Mutating a minibinder against HycA

The target is the formate hydrogenlyase regulatory protein HycA from Enterobacterales, and the binder is a 68-residue minibinder. All structures and outcomes here are computed predictions, not measurements, and real binding may differ.

Target sequence: MSTINEVTSQADYIAAQRSRLSAQWQAYHRTLINGITHSKIIHNHELICGHNHDARFLLFDHFMIRIQLNDDFYSRDICYCINVATPDQAERLLPFAHATLDENGTIDGSVNNRDTQAVTEHYLMKISVIYQCLFNSMHDNHSAHKELEKIILNR

Starting design: MRSVELNGKTYFAGPLEILPGDLVRVRFFLEDGSKSHEVVFFLDDLLAAGMTAEEIRARAIEILRARQ

This is the structural model for those sequences.
Amino acid sequence: MSTINEVTSQADYIAAQRSRLSAQWQAYHRTLINGITHSKIIHNHELICGHNHDARFLLFDHFMIRIQLNDDFYSRDICYCINVATPDQAERLLPFAHATLDENGTIDGSVNNRDTQAVTEHYLMKISVIYQCLFNSMHDNHSAHKELEKIILNR
Amino acid sequence: MRSVELNGKTYFAGPLEILPGDLVRVRFFLEDGSKSHEVVFFLDDLLAAGMTAEEIRARAIEILRARQ
């Protein structure tokens, strides 16, 4: 009796929380795509794919950016990844940034996931390390692929 | 031919594109194709508003002008 009631309550809680988080990801996903593609502050991002599970952009017609909620049973971790593989290599997505999404629709504890300007500015801060790396690699005559790998793997 | 002037240059609308994820992209190209601008909409938003292709292009032009 007590065990049956407890498991039923636990199952209901698990399903409700997964549903809430999924809804907040969908809101963020829509807000982010609208923000990036309508923005005057996010540059050289061509949308490739906007399926429910991720958003993918081509950065400077060269690097693929993938943004998704971490693929786990229940994860609040938004992962910002860049493909560092050259065209003749298998895909190699490395996380360059993270953010937390909660069940109330707050990003990193303060950003409303439905506020297009705030979400877009938040994304700019996440992607800024990539722009800086690419800029510096060109000025220093270094391989952009190797420099991205270096900053991400060296933490 | 639908067009928009951005930073003193004229960009011409290409065909509407359907992207993975039920998204619609409107691209605008320089005459020589060397540069483009794009705007993306969710298909369900366009359908809910009952927008024609011409109205979608006009809306995209408004957004591009606001980004200038």

The starting design sits across a target helix, running through Arg30 to His38, and a target strand carrying Glu46 and Leu47. From the binder's fifth strand, Phe42 and Val40 rest on that helix, and Val40 also reaches target Leu47, as do binder Leu19 and Leu23. Binder Asp44 and Asp45 form salt bridges with target Arg30, while binder Arg25 and Arg27 pair with target Glu46. Binder Pro20 meets the end of the target strand, and binder Ile63 and Arg67 cover the end of the helix. Each mutant is built on and compared with the best design so far, called the template.

The first mutant is L23Q+F42Y+R67L. Binder Leu23 touches target Leu47 and Gly50, and Phe42 lies on target Arg30, Ile33 and Asn34. Arg67 hydrogen-bonds to the backbone of target Thr37 and leans on His38, Ser39 and Lys40. Against the template, the prediction is far worse. No reliable pose emerges. Each change disturbs an interface residue, so the blame cannot be assigned.

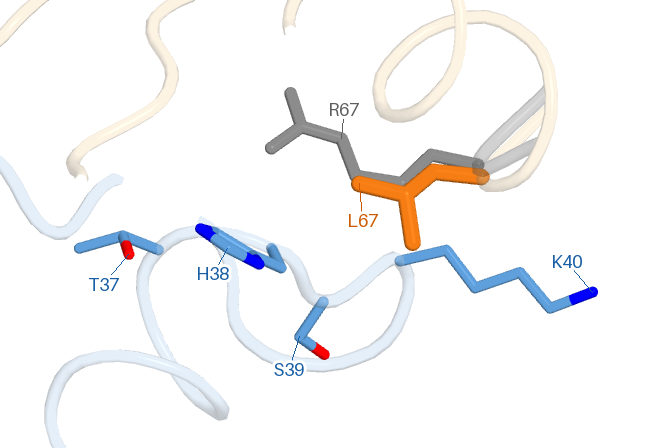
R67L laid onto the template's pose near target Thr37, His38, Ser39 and Lys40, with the old side chain gray, the new one orange and target residues blue. Throughout, dashed lines are the polar contacts of just the one model drawn; some don't hold up in repeat predictions, and the text doesn't count them.

R67W changes only the arginine in the binder's second helix that spans target Thr37 to Lys40. Evaluated against the target, this mutant shows a loss in predicted affinity. Its placement is uncertain, but a rigid, neutral indole may be a poor substitute for a flexible, charged chain at the end of the target helix.

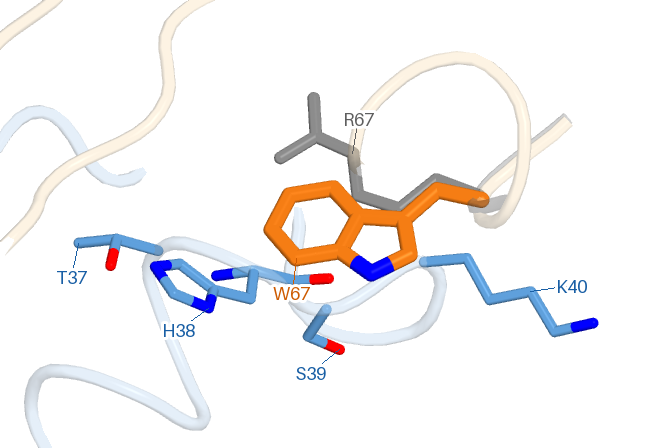
R67W laid onto the template's pose, beside target Thr37 to Lys40.

I63V+R67K changes the same arginine along with binder Ile63, which touches target His38. The pair improves predicted binding and becomes the template. Val63 still meets His38, and Lys67 keeps the Thr37 hydrogen bond and the His38 and Ser39 contacts, though not Lys40. Elsewhere, binder Lys35 gains salt bridges to target Glu46 and Asp61. Lysine probably suits the exposed carbonyls at a helix end, as arginine does, but neither change can be credited alone.

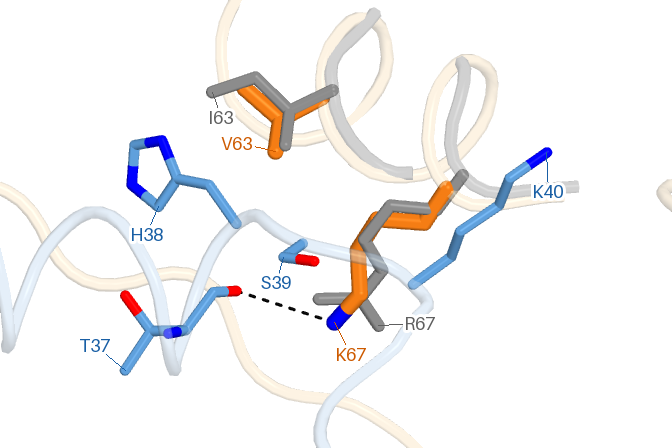
R67K and I63V with target Thr37, His38, Ser39 and Lys40.

D44E lengthens an acid in the binder's first helix that pairs with target Arg30. The mutant is expected to be about as able to bind as the template, and is not kept. Glu44 makes the same salt bridge, which suggests that either length of acid can reach.

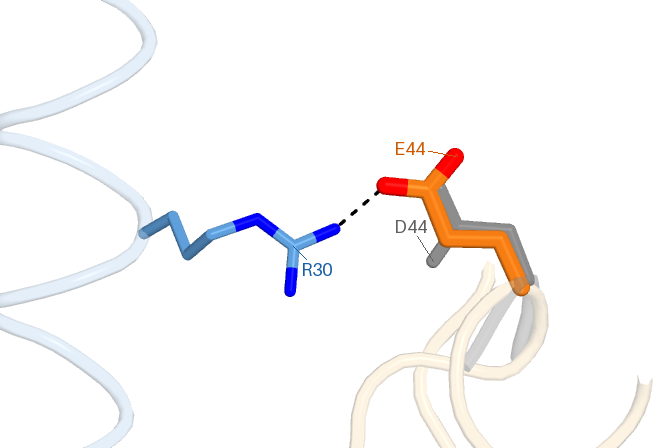
D44E beside target Arg30.

P20D+K35W+D45H touches separate parts of the interface. Binder Pro20 rests on target Cys49 and His51 and shares a backbone hydrogen bond with Gly50. Lys35 pairs with target Glu46 and Asp61, and Asp45 with target Arg30. In this model, the mutant appears far worse at binding. It cannot be placed with confidence. Removing charged partners at two sites is a plausible cause, though the proline change may contribute.

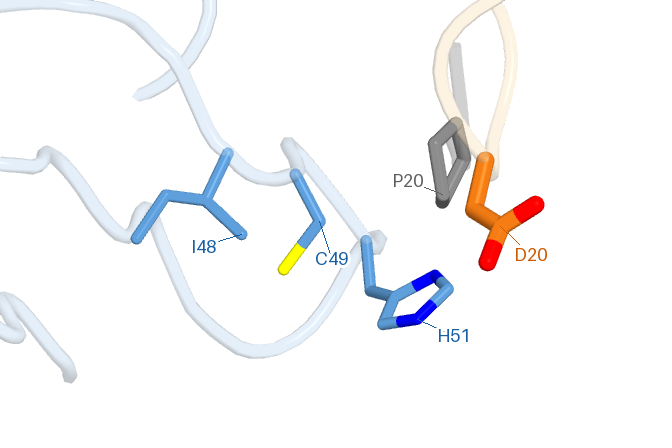
P20D laid onto the template's pose, near target Ile48, Cys49 and His51.

L47E+M51A+R57Y alters the binder's own Leu47 in the first helix, Met51 in the following loop and Arg57 in the second helix, none in consistent contact with the target. Following these changes, predicted binding is greatly enhanced, and all three enter the template. The new residues make no lasting contact either, and binder Leu23 loses touch with target Leu47. The contacts do not explain the gain; an effect on the binder's own fold is one possibility.

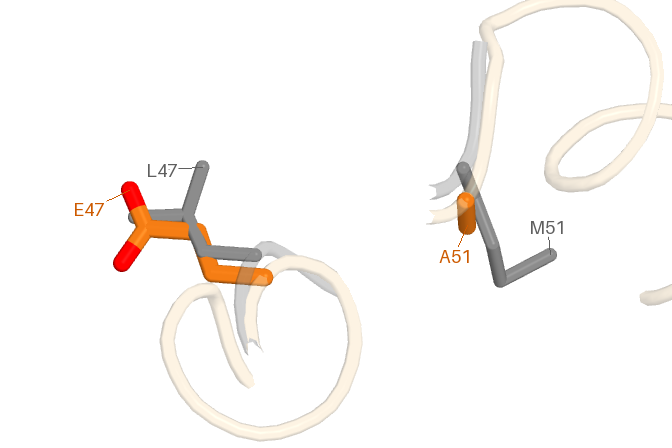
L47E and M51A, with no target residue close enough to draw.

R27M+F41H+F42T changes the binder's sheet, where Arg27 pairs with target Glu46, Phe41 now touches target His38, and Phe42 covers target Arg30, Ile33 and Asn34. Relative to the template, the computed result is far worse. The model finds no convincing arrangement, perhaps because a salt bridge and nonpolar cover for the helix are removed together.

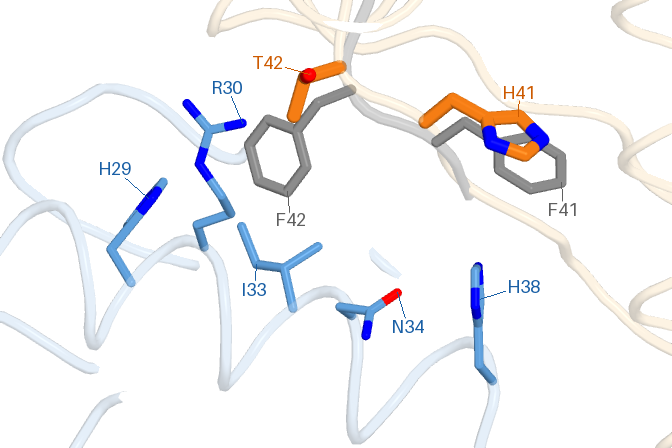
F42T and F41H with target Arg30, Ile33, Asn34 and His38.

L23Y+F41L+A66K replaces binder Leu23, which touches target Gly50, Phe41, on target His38, and Ala66, which grazes target Lys40. Assessed against the target, the mutant shows a large loss in predicted affinity. Tyr23 reaches target Ile33, Leu47 and Gly50, and binder Lys67 gains a backbone hydrogen bond to Lys40. However, Leu41 and Lys66 hold no stable contact, and binder Lys35 loses both salt bridges. The larger tyrosine may shift the binder, trading some contacts for others.

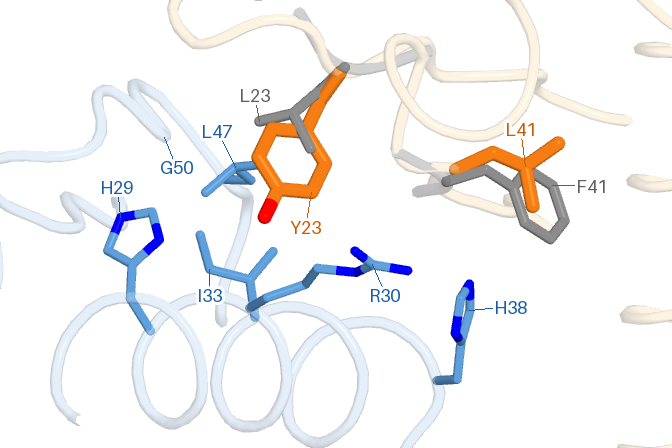
L23Y and F41L with target Ile33, His38, Leu47 and Gly50.

R27W+E38M+F42W makes the sheet more hydrophobic. Binder Arg27 pairs with target Glu46, Glu38 sits against that like charge while hydrogen-bonding to the backbone of target Leu47, and Phe42 lies on the target helix. The combination severely impairs predicted binding. Trp27 touches Glu46, Met38 touches target Thr37, Glu46 and Leu47, and Trp42 covers target His29, Arg30 and Ile33 with a hydrogen bond to Asn34. Binder Lys35 loses target Asp61, and Lys67 loses target Ser39. The added packing apparently fails to repay the lost polar interactions.

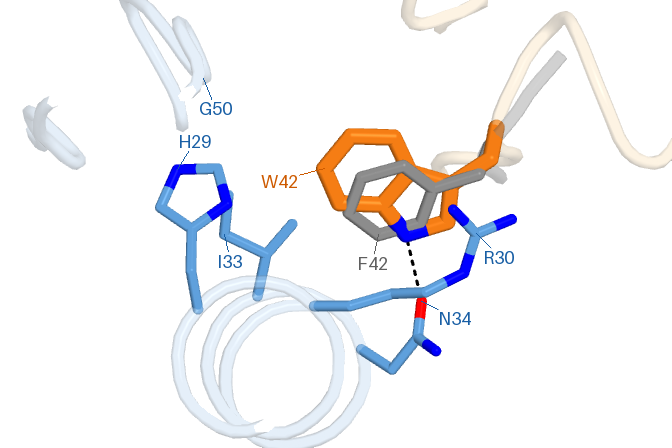
F42W with target His29, Arg30, Ile33 and Asn34.

R27Q+F42M+D45E alters the binder's salt bridges from Arg27 to target Glu46 and from Asp45 to target Arg30, plus the Phe42 ring on the helix. The mutant is expected to be far less able to bind. No dependable pose results. Since D45E keeps its charge, the other two changes are likelier causes, although neither is isolated.

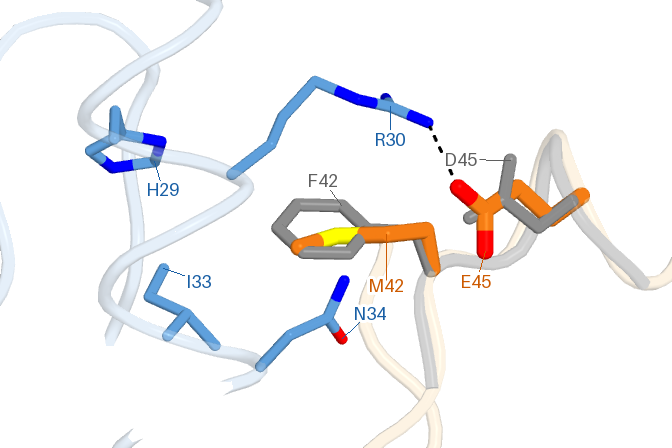
F42M and D45E with target His29, Arg30, Ile33 and Asn34.

F42H+D44Q+V63A changes two binder residues that meet target Arg30, Phe42 and Asp44, and trims Val63 beside target His38. In the model, this leaves the binder much worse at binding. Its position is unresolved. A more polar ring, a missing charge and a smaller side chain could each loosen the hold on the helix.

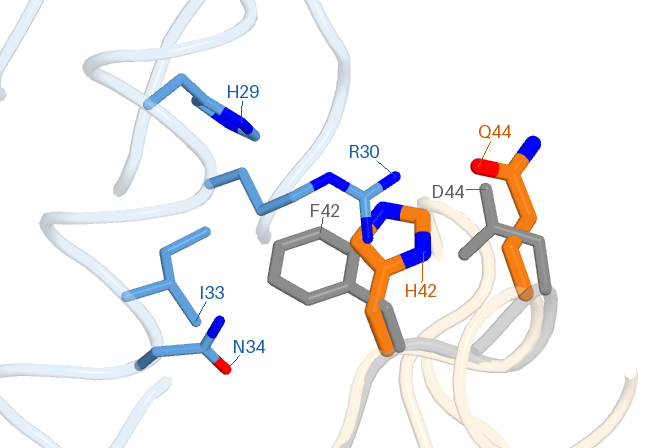
F42H and D44Q laid onto the template's pose, near target Arg30, Ile33 and Asn34.

K35R+K67L replaces binder Lys35, the partner of target Glu46 and Asp61, and Lys67, which bonds to the backbone of target Thr37 and touches His38 and Ser39. Following these changes, predicted binding is sharply reduced, with no trustworthy pose. Leucine's side chain cannot donate a hydrogen bond, which would fit the earlier results at position 67, but K35R may share the blame.

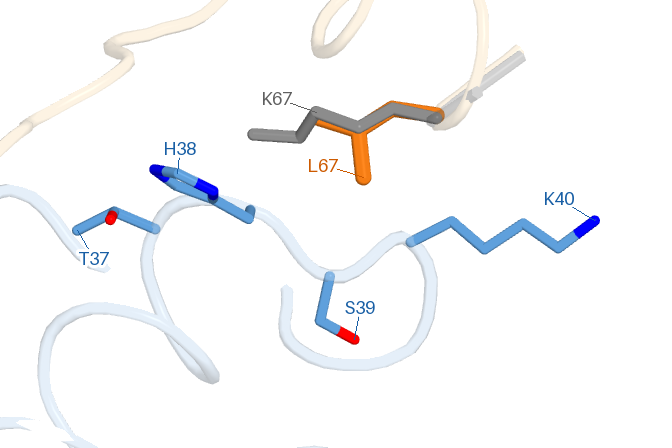
K67L laid onto the template's pose, beside target Thr37 to Lys40.

L19A shortens a residue in the binder's third strand that rests on target Leu47. Against the template, the prediction is better, and Ala19 is carried forward. The alanine only brushes Leu47, while binder Leu23 regains its contact there and binder Arg25 loses its salt bridge to target Glu46. Less bulk may let the neighboring strand settle against the target.

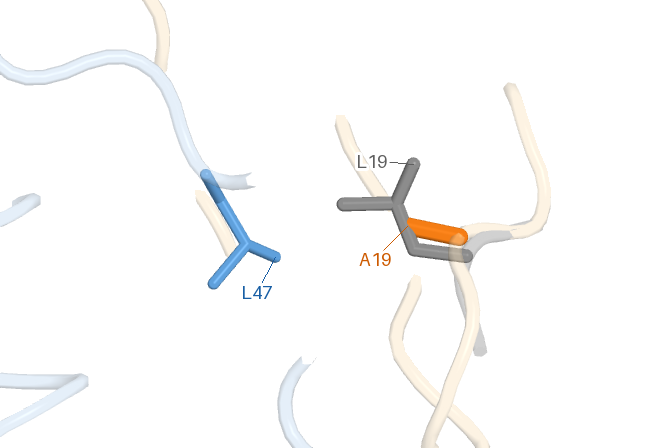
L19A beside target Leu47.

V40Y enlarges binder Val40, which lies against target Thr37 and Leu47 and makes a backbone hydrogen bond to His38. Modelled against the target, the mutant shows a large loss in affinity. Tyr40 keeps those contacts, and binder Pro20 and Lys67 add contacts with target Ile48 and Ser39, respectively. But binder Arg25 and Glu38 lose their hydrogen bonds to the backbone of target Leu47, and Lys35 loses target Asp61. The ring probably wedges the surfaces apart.

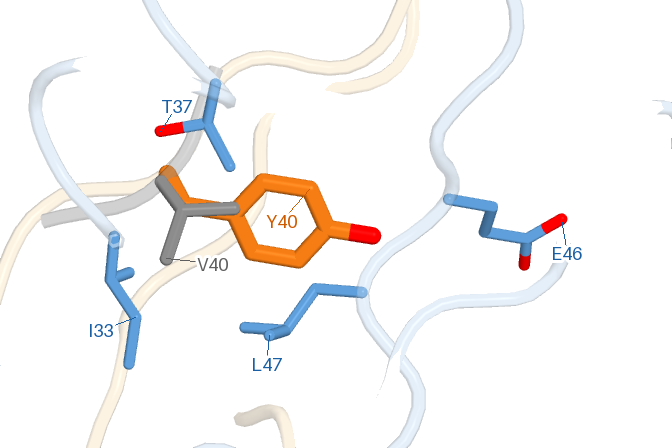
V40Y with target Ile33, Thr37, Glu46 and Leu47.

P20D, now alone, replaces the binder loop proline that touches target Cys49 and bonds backbone to backbone with Gly50. The change impairs predicted binding. Asp20 keeps both interactions and adds packing and a hydrogen bond to target His51, so the contacts do not account for the loss. Proline's stiffening of the loop may matter more.

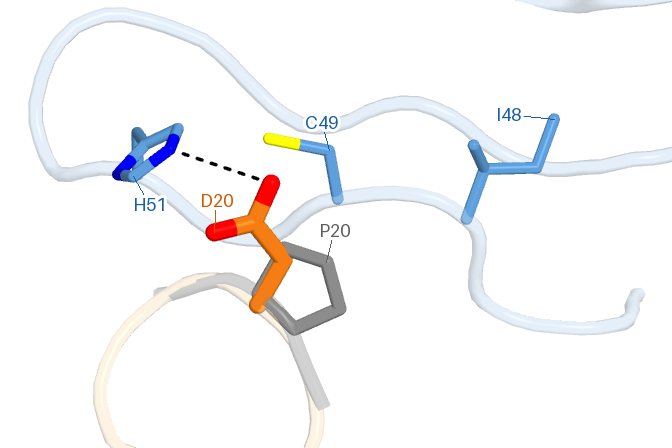
P20D with target Ile48, Cys49 and His51.

V63P puts proline in the binder's second helix, where valine touches target His38. The mutant is predicted to be less able to bind. Pro63 still meets His38, but binder Lys67, a turn along, loses its hold on target Thr37, His38 and Ser39. Proline likely distorts the helix that positions the lysine.

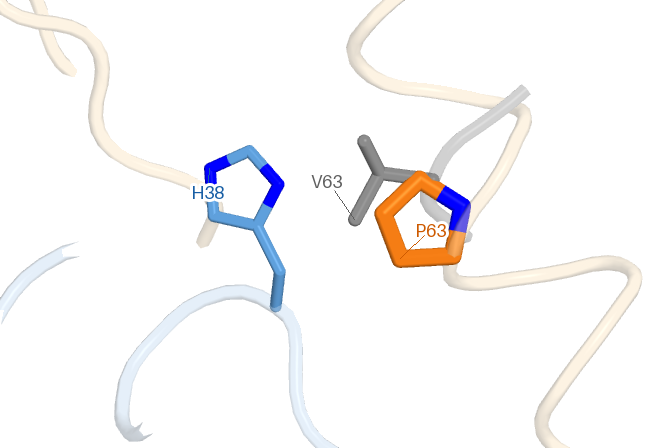
V63P beside target His38.

F42R changes only the binder ring lying on target Arg30, Ile33 and Asn34. In this model, the binder appears far worse at binding, and no settled pose is found. Arginine would remove a flat, nonpolar face from Ile33 and bring positive charge near Arg30, and either could explain the result.

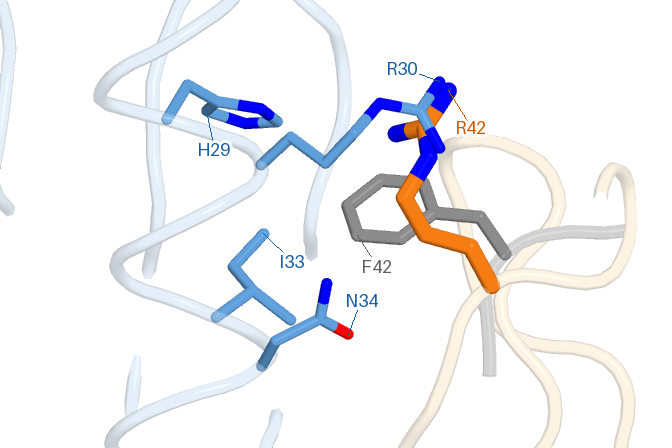
F42R laid onto the template's pose, near target His29, Arg30, Ile33 and Asn34.

A19S adds a hydroxyl to binder Ala19, which skims target Leu47. Following this change, computed binding is greatly reduced. Ser19 makes the same faint contact, leaving the drop unexplained by contacts. Taken with leucine and alanine, it suggests a position suited to something both small and nonpolar.

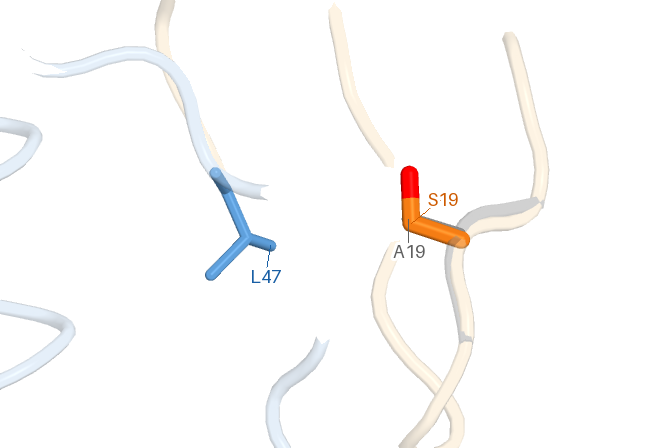
A19S beside target Leu47.

V40T+V63I+Q68L changes binder Val40, on target Thr37 and Leu47, Val63, on target His38, and the terminal Gln68, which just reaches target Lys40. Compared with the template, the prediction is far worse, and the pose is uncertain. Isoleucine at 63 is compatible with the starting pose, so a hydroxyl at position 40 is a reasonable but unproven suspect.

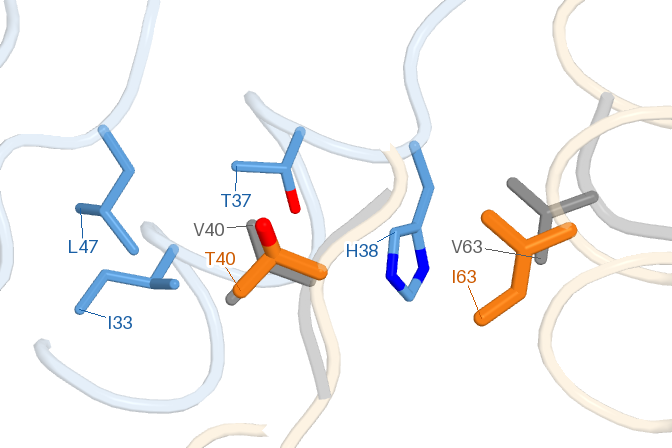
V40T and V63I laid onto the template's pose, near target Ile33, Thr37, His38 and Leu47.

The best design overall carries L19A+L47E+M51A+R57Y+I63V+R67K. It is predicted to bind far better than the start, with a confidently modelled interface.

Final design: MRSVELNGKTYFAGPLEIAPGDLVRVRFFLEDGSKSHEVVFFLDDLEAAGATAEEIYARAIEVLRAKQ

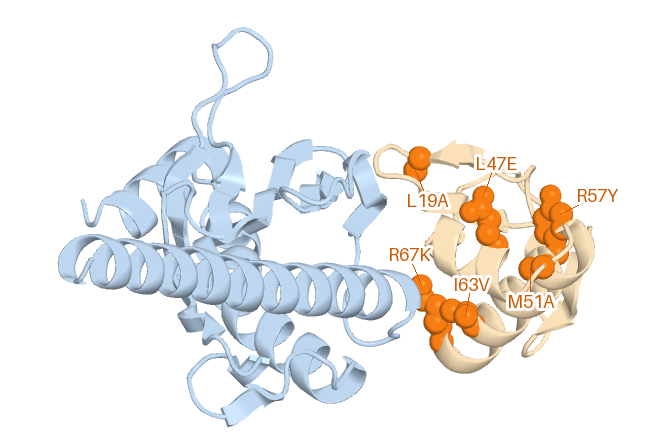
The whole final complex, with the target pale blue, the binder pale orange and side chains that differ from the start as orange spheres.

Along the target helix, the predictions favor phenylalanine at binder position 42, over target Arg30, Ile33 and Asn34, with acids at 44 and 45 to pair with Arg30. Either aspartate or glutamate serves at 44. Every mutant replacing Phe42 fares far worse, though only arginine is tested alone. At the end of that helix, the favored design sets binder Phe41 and Val63 against target His38, and a flexible, positive hydrogen-bond donor at 67 against the backbone of target Thr37.

Around the target strand, the predictions favor a compact valine at binder position 40 and a small, nonpolar alanine at 19, with Leu23 on target Leu47 and Pro20 by target Cys49 and Gly50. Binder Arg27 and Lys35 supply positive charge for target Glu46, with Lys35 also reaching Asp61, while binder Arg25 and Glu38 bond to the strand's backbone. Away from the interface, binder Glu47, Ala51 and Tyr57 are favored as a group.

The predictions argue against bulk at 40, serine at 19, aspartate at 20, arginine at 42, proline at 63 and hydrophobic residues at 67. They also disfavor extra packing that comes at the cost of the hydrogen bonds to the target strand's backbone.